# Editing a minibinder against a Lentzea acyl carrier protein

The starting design was a 93-residue minibinder that laid its third and fourth helices against a largely helical face of its target, an acyl carrier protein from an unclassified Lentzea. All structures and changes in binding described here were computed, and none was checked by experiment.

Target sequence, possibly one domain of the protein: MMLSTESAREWLVDAVARRKGFDPSQIAADWHFNELGLDSTDVLVLSDELAKWAGVEIDSATLWYFPTISRLAEHVASEAAAPA

Starting binder sequence: PSLEELKNSLEEIKEVVVERVDEEDRERMERAIADIIEFLERNGNDYEELQELALEVFEILNKIDDKDEEIKLAYIAFFDVLFYITDAILANQ

Here is the predicted structure of the unmutated complex.
């Protein structure tokens, strides 16, 4: 799996679309997760799924600090590229 | 949820946490919760300020090694409170 900001963004768009029943084209990557209709349970589930998909540690606070798809995708790509 | 319900939820979260941490972190948690309550009472509208206040609570929660059911519920409850405050901030922009 090639992890980049773009691939993380696409994954997140699809994950939100699946969870909320949205058409992926309806999802604004620069909106707060709150504005996309996600609740705290949704965010907790998505953070766990994202961590497993990306192979990096993502706790529930991470989505709080990076609360849009775009900013979270940038963060996740940065974490995956970080030196060991 | 009303202002009083949010304040009660924050107090309950505090009570769960303070029994599981040392005296220094108990005082930190009490201060952090009080600061969030004050933010609520003055209709705080600065998301970055809220993030800084919430960080203190998350740091203390993350220190608790035994993540039993009460601690897991405290995380969920705190996240619910933060999401509600965030909705209010976004609605006022």
């Amino acid at each position: 799996m090639m992890l980049s900001t773009e691939s993380a963004r696409e994954w997140l768009v699809d994950a939100v679309a699946r969870r909320k029943g949205f058409d992926p084209s309806q999802i604004a990557a620069d909106w707060h997760f709150n504005e996309l209709g996600l609740d705290s349970t949704d965010v907790l589930v998505l953070s766990d799924e994202l961590a497993k998909w990306a192979g990096v540690e993502i706790d529930s606070a991470t989505l709080w600090y990076f609360p849009t798809i775009s900013r979270l995708a940038e963060h996740v790509a940065s974490e995956a590229a970080a030196p060991a | 949820p009303s202002l009083e319900e949010l304040k009660n939820s924050l107090e309950e979260i505090k009570e769960v946490v303070v029994e599981r941490v040392d005296e220094e972190d108990r005082e930190r948690m009490e201060r952090a919760i009080a600061d969030i309550i004050e933010f609520l009472e003055r209709n705080g509208n600065d998301y970055e300020e809220l993030q800084e206040l919430a960080l203190e609570v998350f740091e203390i929660l993350n220190k608790i090694d035994d993540k039993d059911e009460e601690i897991k519920l405290a995380y969920i409850a705190f996240f619910d409170v933060l999401f509600y405050i965030t909705d209010a901030i976004l609605a006022n922009q």

Binder residues Tyr47, Leu50, Gln51, Ala54, Phe58, Phe79 and Leu82 gathered around the target's Trp64. Along helix 4, Phe83 rested against target Asn34, Asp39 and Val43, while Asp80 and Asp87 formed hydrogen bonds with target Ser40 and Asn34, respectively.

## Glutamine 51 to aspartate

This mutant was a far poorer predicted binder than the starting design. Gln51, on helix 3, had lain against target Trp64 and Tyr65, and the mutant could not be placed reliably. A short, charged side chain probably suited these aromatic neighbours badly, since a carboxylate is costly to remove from water.

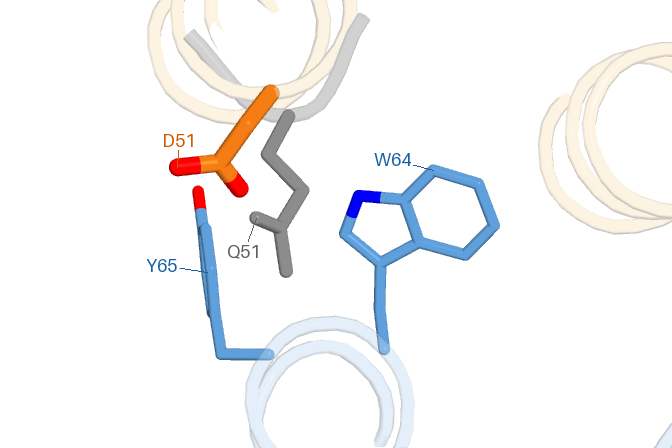
Glutamine 51 to aspartate, overlaid on the earlier pose, with the old side chain gray, the new one orange, and target Trp64 and Tyr65 blue. Here and below, any dashes link polar atoms that lie close in one sampled model; the discussion ignores those that don't recur across predictions.

## Aspartate 87 to histidine

Predicted binding was weaker with histidine at this helix 4 position. Asp87 had hydrogen-bonded to target Asn34. Histidine can also form hydrogen bonds, but its bulkier ring may not have fitted the same geometry; the mutant's pose was too uncertain to tell.

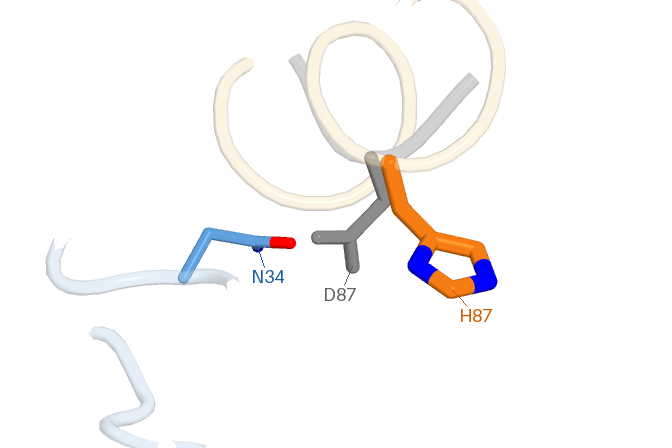
Aspartate 87 to histidine, beside target Asn34.

## Aspartate 87 to asparagine

Asparagine left predicted binding about the same, and the starting design was retained. Like aspartate, it touched target Asn34 and hydrogen-bonded to it. This suggested that a compact polar group mattered more here than a negative charge.

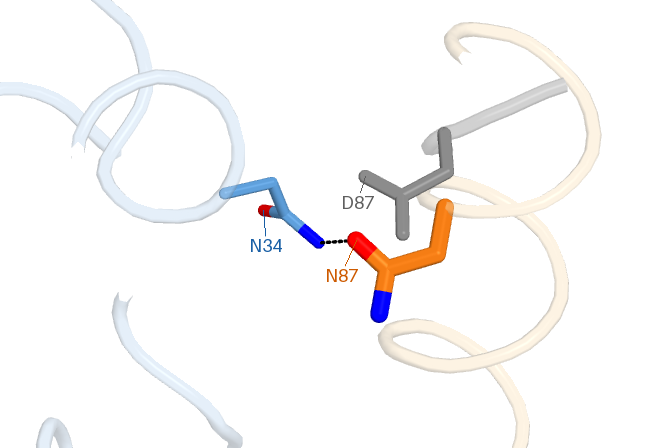
Aspartate 87 to asparagine, beside target Asn34.

## Phenylalanine 58 to methionine

The modelled interaction got weaker with this helix 3 edit. Phe58 had packed against target Ala61 and Trp64, whereas the mutant had no dependable pose. Methionine is also hydrophobic, but its flexible, unbranched chain may have offered a less well-defined packing surface.

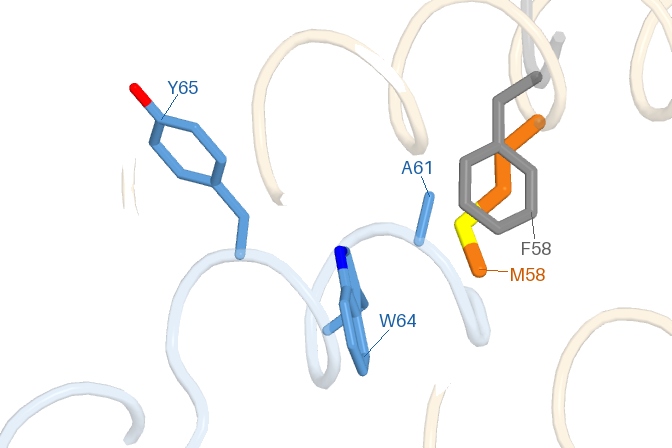
Phenylalanine 58 to methionine, with target Ala61, Trp64 and Tyr65.

## Glutamine 51 to tyrosine

This mutant came out behind the starting design in the prediction. Whether tyrosine kept glutamine's contacts with target Trp64 and Tyr65 could not be established. Together with the aspartate result, the loss suggested that a slender, neutral amide fitted here better than a short acid or a large ring.

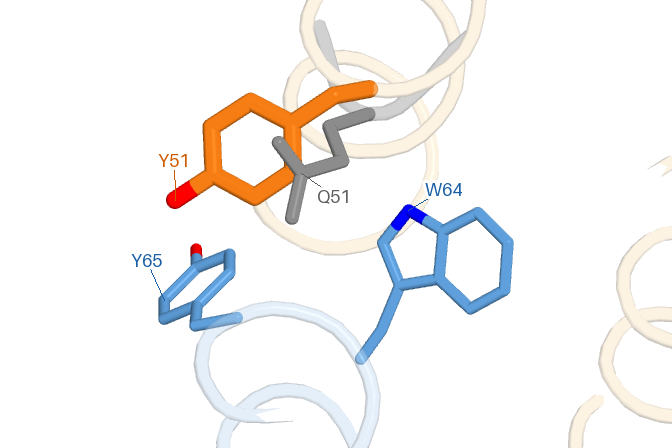
Glutamine 51 to tyrosine, with target Trp64 and Tyr65.

## Alanine 54 to asparagine and phenylalanine 83 to glutamate

The pair was predicted to diminish binding greatly. Ala54 on helix 3 had touched target Trp64, and Phe83 on helix 4 had covered target Asn34, Asp39 and Val43. No reliable pose emerged. Asparagine may have crowded the tryptophan, and glutamate may have been repelled by target Asp39, but the two effects could not be separated.

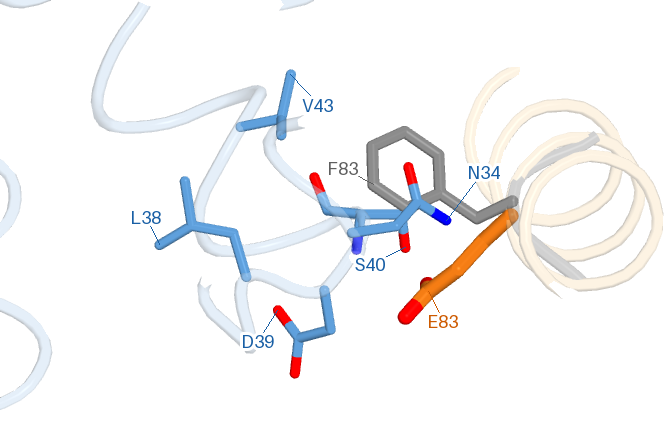
Phenylalanine 83 to glutamate, overlaid on the earlier pose, with target Asn34, Leu38, Asp39, Ser40 and Val43.

## Leucine 50 to valine and phenylalanine 79 to proline

These edits gave a poorer predicted binder. Leu50 on helix 3 had met target Trp64, while Phe79 on helix 4 had spanned target Ser40, Val43, Ser60 and Trp64. The new contacts were uncertain. Valine has less reach than leucine, and proline both removes the aromatic ring and tends to disrupt a helix, so either could have contributed.

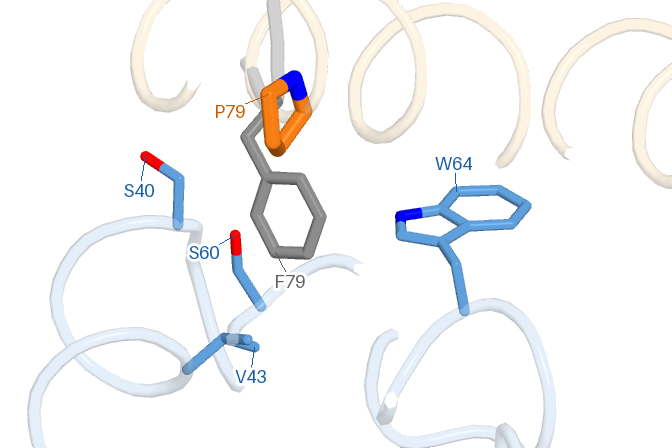
Phenylalanine 79 to proline, with target Ser40, Val43, Ser60 and Trp64.

## Phenylalanine 58 to leucine and tyrosine 75 to lysine

Predicted binding was much stronger, and this mutant became the best design so far, with both edits carried forward. Leu58 kept the packing against target Ala61 and Trp64. On helix 4, Tyr75 had only grazed target Ser60, and Lys75 only grazed target Leu44.

Elsewhere, binder Gln51 gained hydrogen bonds from its own backbone to target Trp64 and to the backbone of target Tyr65, and binder Asn62 came against target Asp59. The compact, branched leucine may have let helix 3 settle more snugly, but neither edit was tested alone.

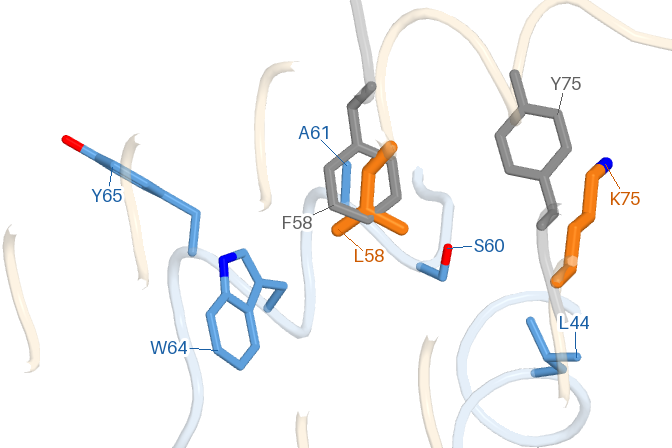
Phenylalanine 58 to leucine and tyrosine 75 to lysine, with target Leu44, Ser60, Ala61, Trp64 and Tyr65.

## Threonine 86 to phenylalanine

This mutant fell far behind the best design so far in the prediction. Thr86, on helix 4, had made only glancing contact with target His32, Asn34 and Trp64, and the mutant found no convincing pose. Light contact need not mean spare room, and the ring was probably too large for the gap.

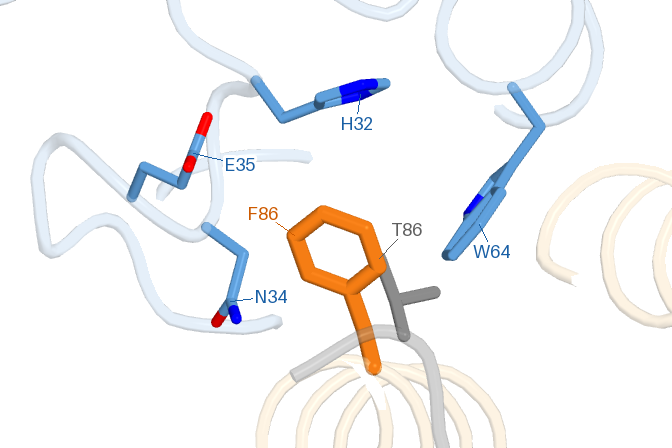
Threonine 86 to phenylalanine, with target His32, Asn34, Glu35 and Trp64.

## Glutamine 51 to alanine and aspartate 80 to glutamate

Together these edits made the modelled interaction much weaker. Gln51 had hydrogen-bonded to target Trp64 and Tyr65, and Asp80 on helix 4 to target Ser40. The mutant's placement was unresolved. Alanine has no side-chain hydrogen-bonding group, and the longer glutamate may have overshot the serine; either could explain the loss.

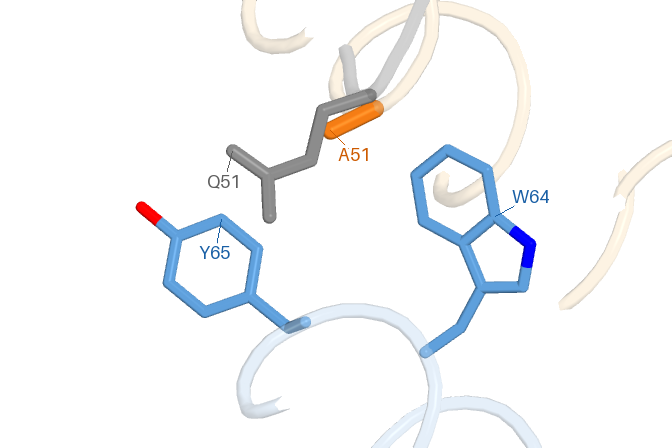
Glutamine 51 to alanine, with target Trp64 and Tyr65.

## Alanine 54 to glycine

This edit was predicted to boost binding and was carried forward into the new best design so far. Ala54 had packed against target Trp64, which Gly54 merely brushed, and binder Asp80 lost its backbone hydrogen bond to target Ser40. Those contacts did not explain the gain. Glycine usually destabilizes helices, but removing the methyl group may have given the tryptophan useful room.

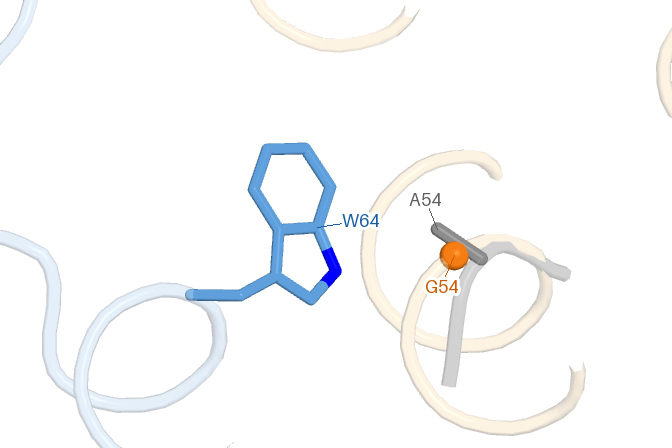
Alanine 54 to glycine, beside target Trp64.

## Leucine 58 to tryptophan and asparagine 62 to glycine

This helix 3 double mutant was a far poorer predicted binder. Trp58 kept leucine's contacts with target Ala61 and Trp64 and also reached Ser60. Asn62 had hydrogen-bonded to target Asp59 and Ser60, whereas Gly62 made no consistent contact.

Binder Phe79 and Phe83 gained contacts, but Gln51 lost its hydrogen bonds to target Trp64 and Tyr65, and binder Ile76 lost its backbone bond to target Ser40. The added packing apparently did not make up for the lost polar contacts, though neither edit could be blamed alone.

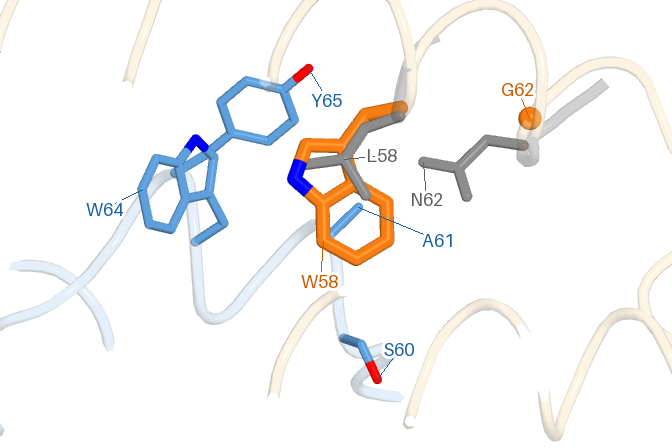
Leucine 58 to tryptophan and asparagine 62 to glycine, with the old binder overlaid on the new pose beside target Ser60, Ala61, Trp64 and Tyr65.

## Lysine 75 to tyrosine and aspartate 87 to serine

Predicted binding was far weaker with this pair. Lys75 had lightly touched target Leu44, and Asp87 had hydrogen-bonded to target Asn34; the mutant gave no trustworthy pose. Serine may have been too short to keep that bond, or restoring tyrosine may have undone part of the earlier gain.

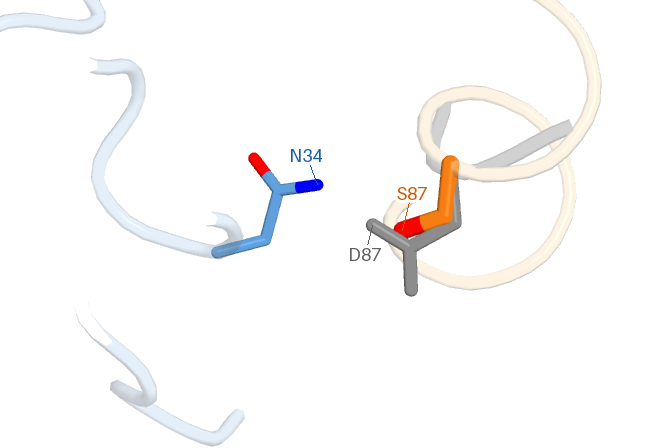
Aspartate 87 to serine, overlaid on the earlier pose, beside target Asn34.

## Leucine 50 to tyrosine and phenylalanine 83 to serine

The prediction put this mutant far behind. Leu50 had rested on target Trp64, and Phe83 on target Asn34, Asp39 and Val43. Their replacements could not be located with confidence. Tyrosine may have crowded the tryptophan, while serine probably left the other patch uncovered.

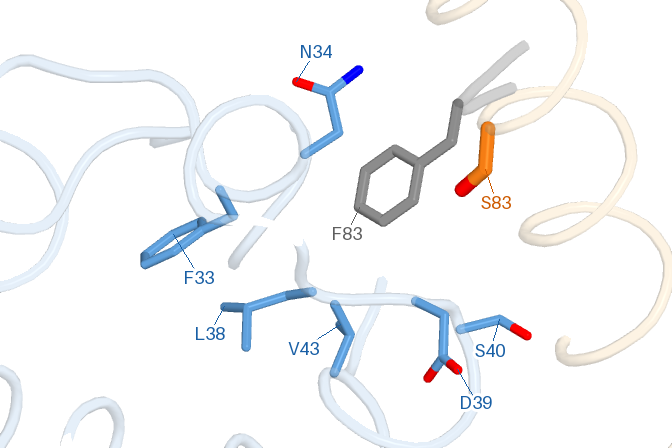
Phenylalanine 83 to serine, with target Phe33, Asn34, Leu38, Asp39, Ser40 and Val43.

## Leucine 50 to threonine

Threonine was predicted to diminish binding. It scarcely reached target Trp64, against which leucine had packed. Binder Tyr47 gained a hydrogen bond to target His32, and binder Asp80 regained its backbone bond to target Ser40, but these apparently did not offset the lost hydrophobic contact.

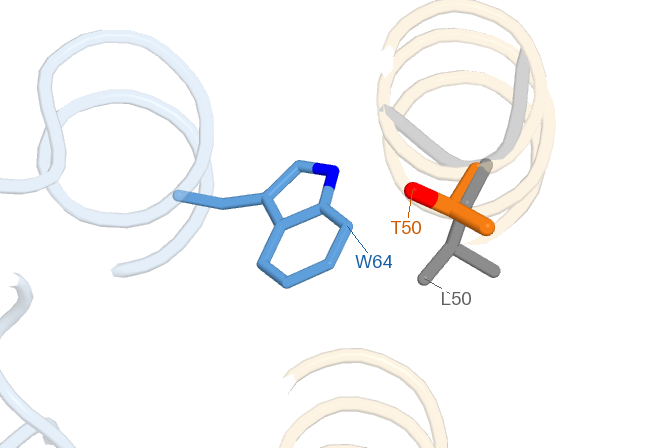
Leucine 50 to threonine, beside target Trp64.

## Glycine 54 to tryptophan

The modelled interaction got much weaker. Gly54 had just touched target Trp64, and the mutant had no well-defined pose. The large ring probably took up space needed by the target's own tryptophan, consistent with glycine's advantage over alanine and the loss in the pair containing asparagine.

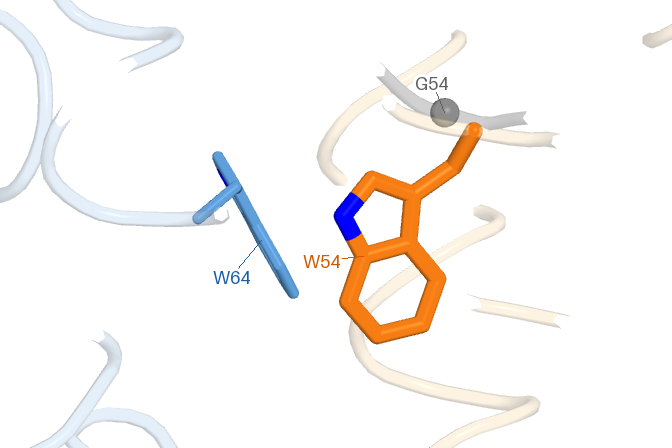
Glycine 54 to tryptophan, beside target Trp64.

## Phenylalanine 83 to threonine

This edit gave a far poorer predicted binder. Phe83 had lain across target Asn34, Asp39 and Val43, and the mutant could not be positioned reliably. Unlike the earlier paired edits, this one isolated position 83. The glutamate, serine and threonine results all fitted a need for a broad hydrophobic side chain.

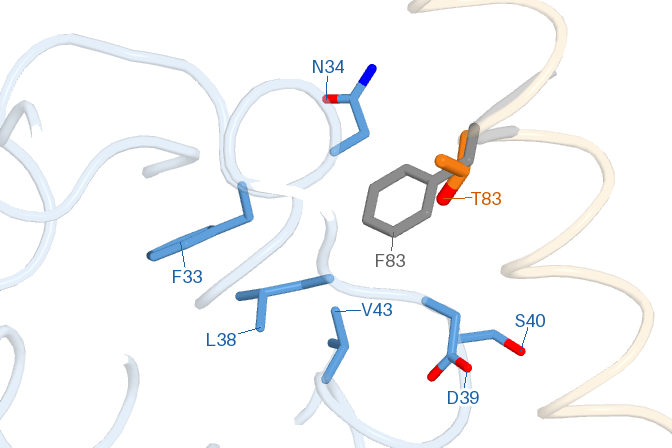
Phenylalanine 83 to threonine, overlaid on the earlier pose, with target Phe33, Asn34, Leu38, Asp39, Ser40 and Val43.

## The design with leucine 58, lysine 75 and glycine 54

The best design overall combined phenylalanine 58 to leucine, tyrosine 75 to lysine and alanine 54 to glycine. It was a far better predicted binder than the starting design, with a confidently modelled interface.

Final binder sequence: PSLEELKNSLEEIKEVVVERVDEEDRERMERAIADIIEFLERNGNDYEELQELGLEVLEILNKIDDKDEEIKLAKIAFFDVLFYITDAILANQ

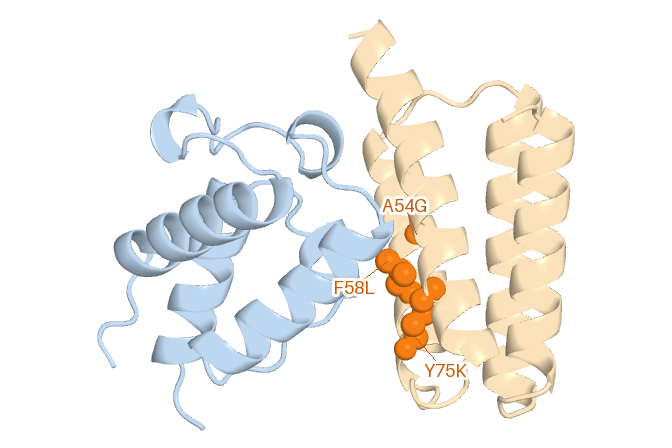
The final complex, with the target pale blue, the binder pale orange, and side chains that differ from the start as orange spheres.

## What this target wants from a binder

The predictions favored a hydrophobic cradle for target Trp64, formed by binder Leu50, Leu58, Phe79 and Leu82, with glycine at position 54 apparently leaving room for the ring. Leu58 was favored together with Lys75, and their separate contributions remained unknown. Over target Asn34, Asp39 and Val43, the predictions favored keeping the large aromatic side chain of binder Phe83.

Around this packing, they favored polar side chains of suitable reach: binder Gln51 for the backbone of target Tyr65, Asn62 for target Asp59 and Ser60, Asp80 for target Ser40, and aspartate or asparagine at 87 for target Asn34.

Single edits argued most strongly against large rings at binder positions 54 and 86, aspartate at 51 and threonine at 83. Threonine at 50, tyrosine at 51, methionine at 58 and histidine at 87 also weakened predicted binding. Overall, the predictions favored preserving the packing and hydrogen bonds while avoiding extra bulk near the target's tryptophan.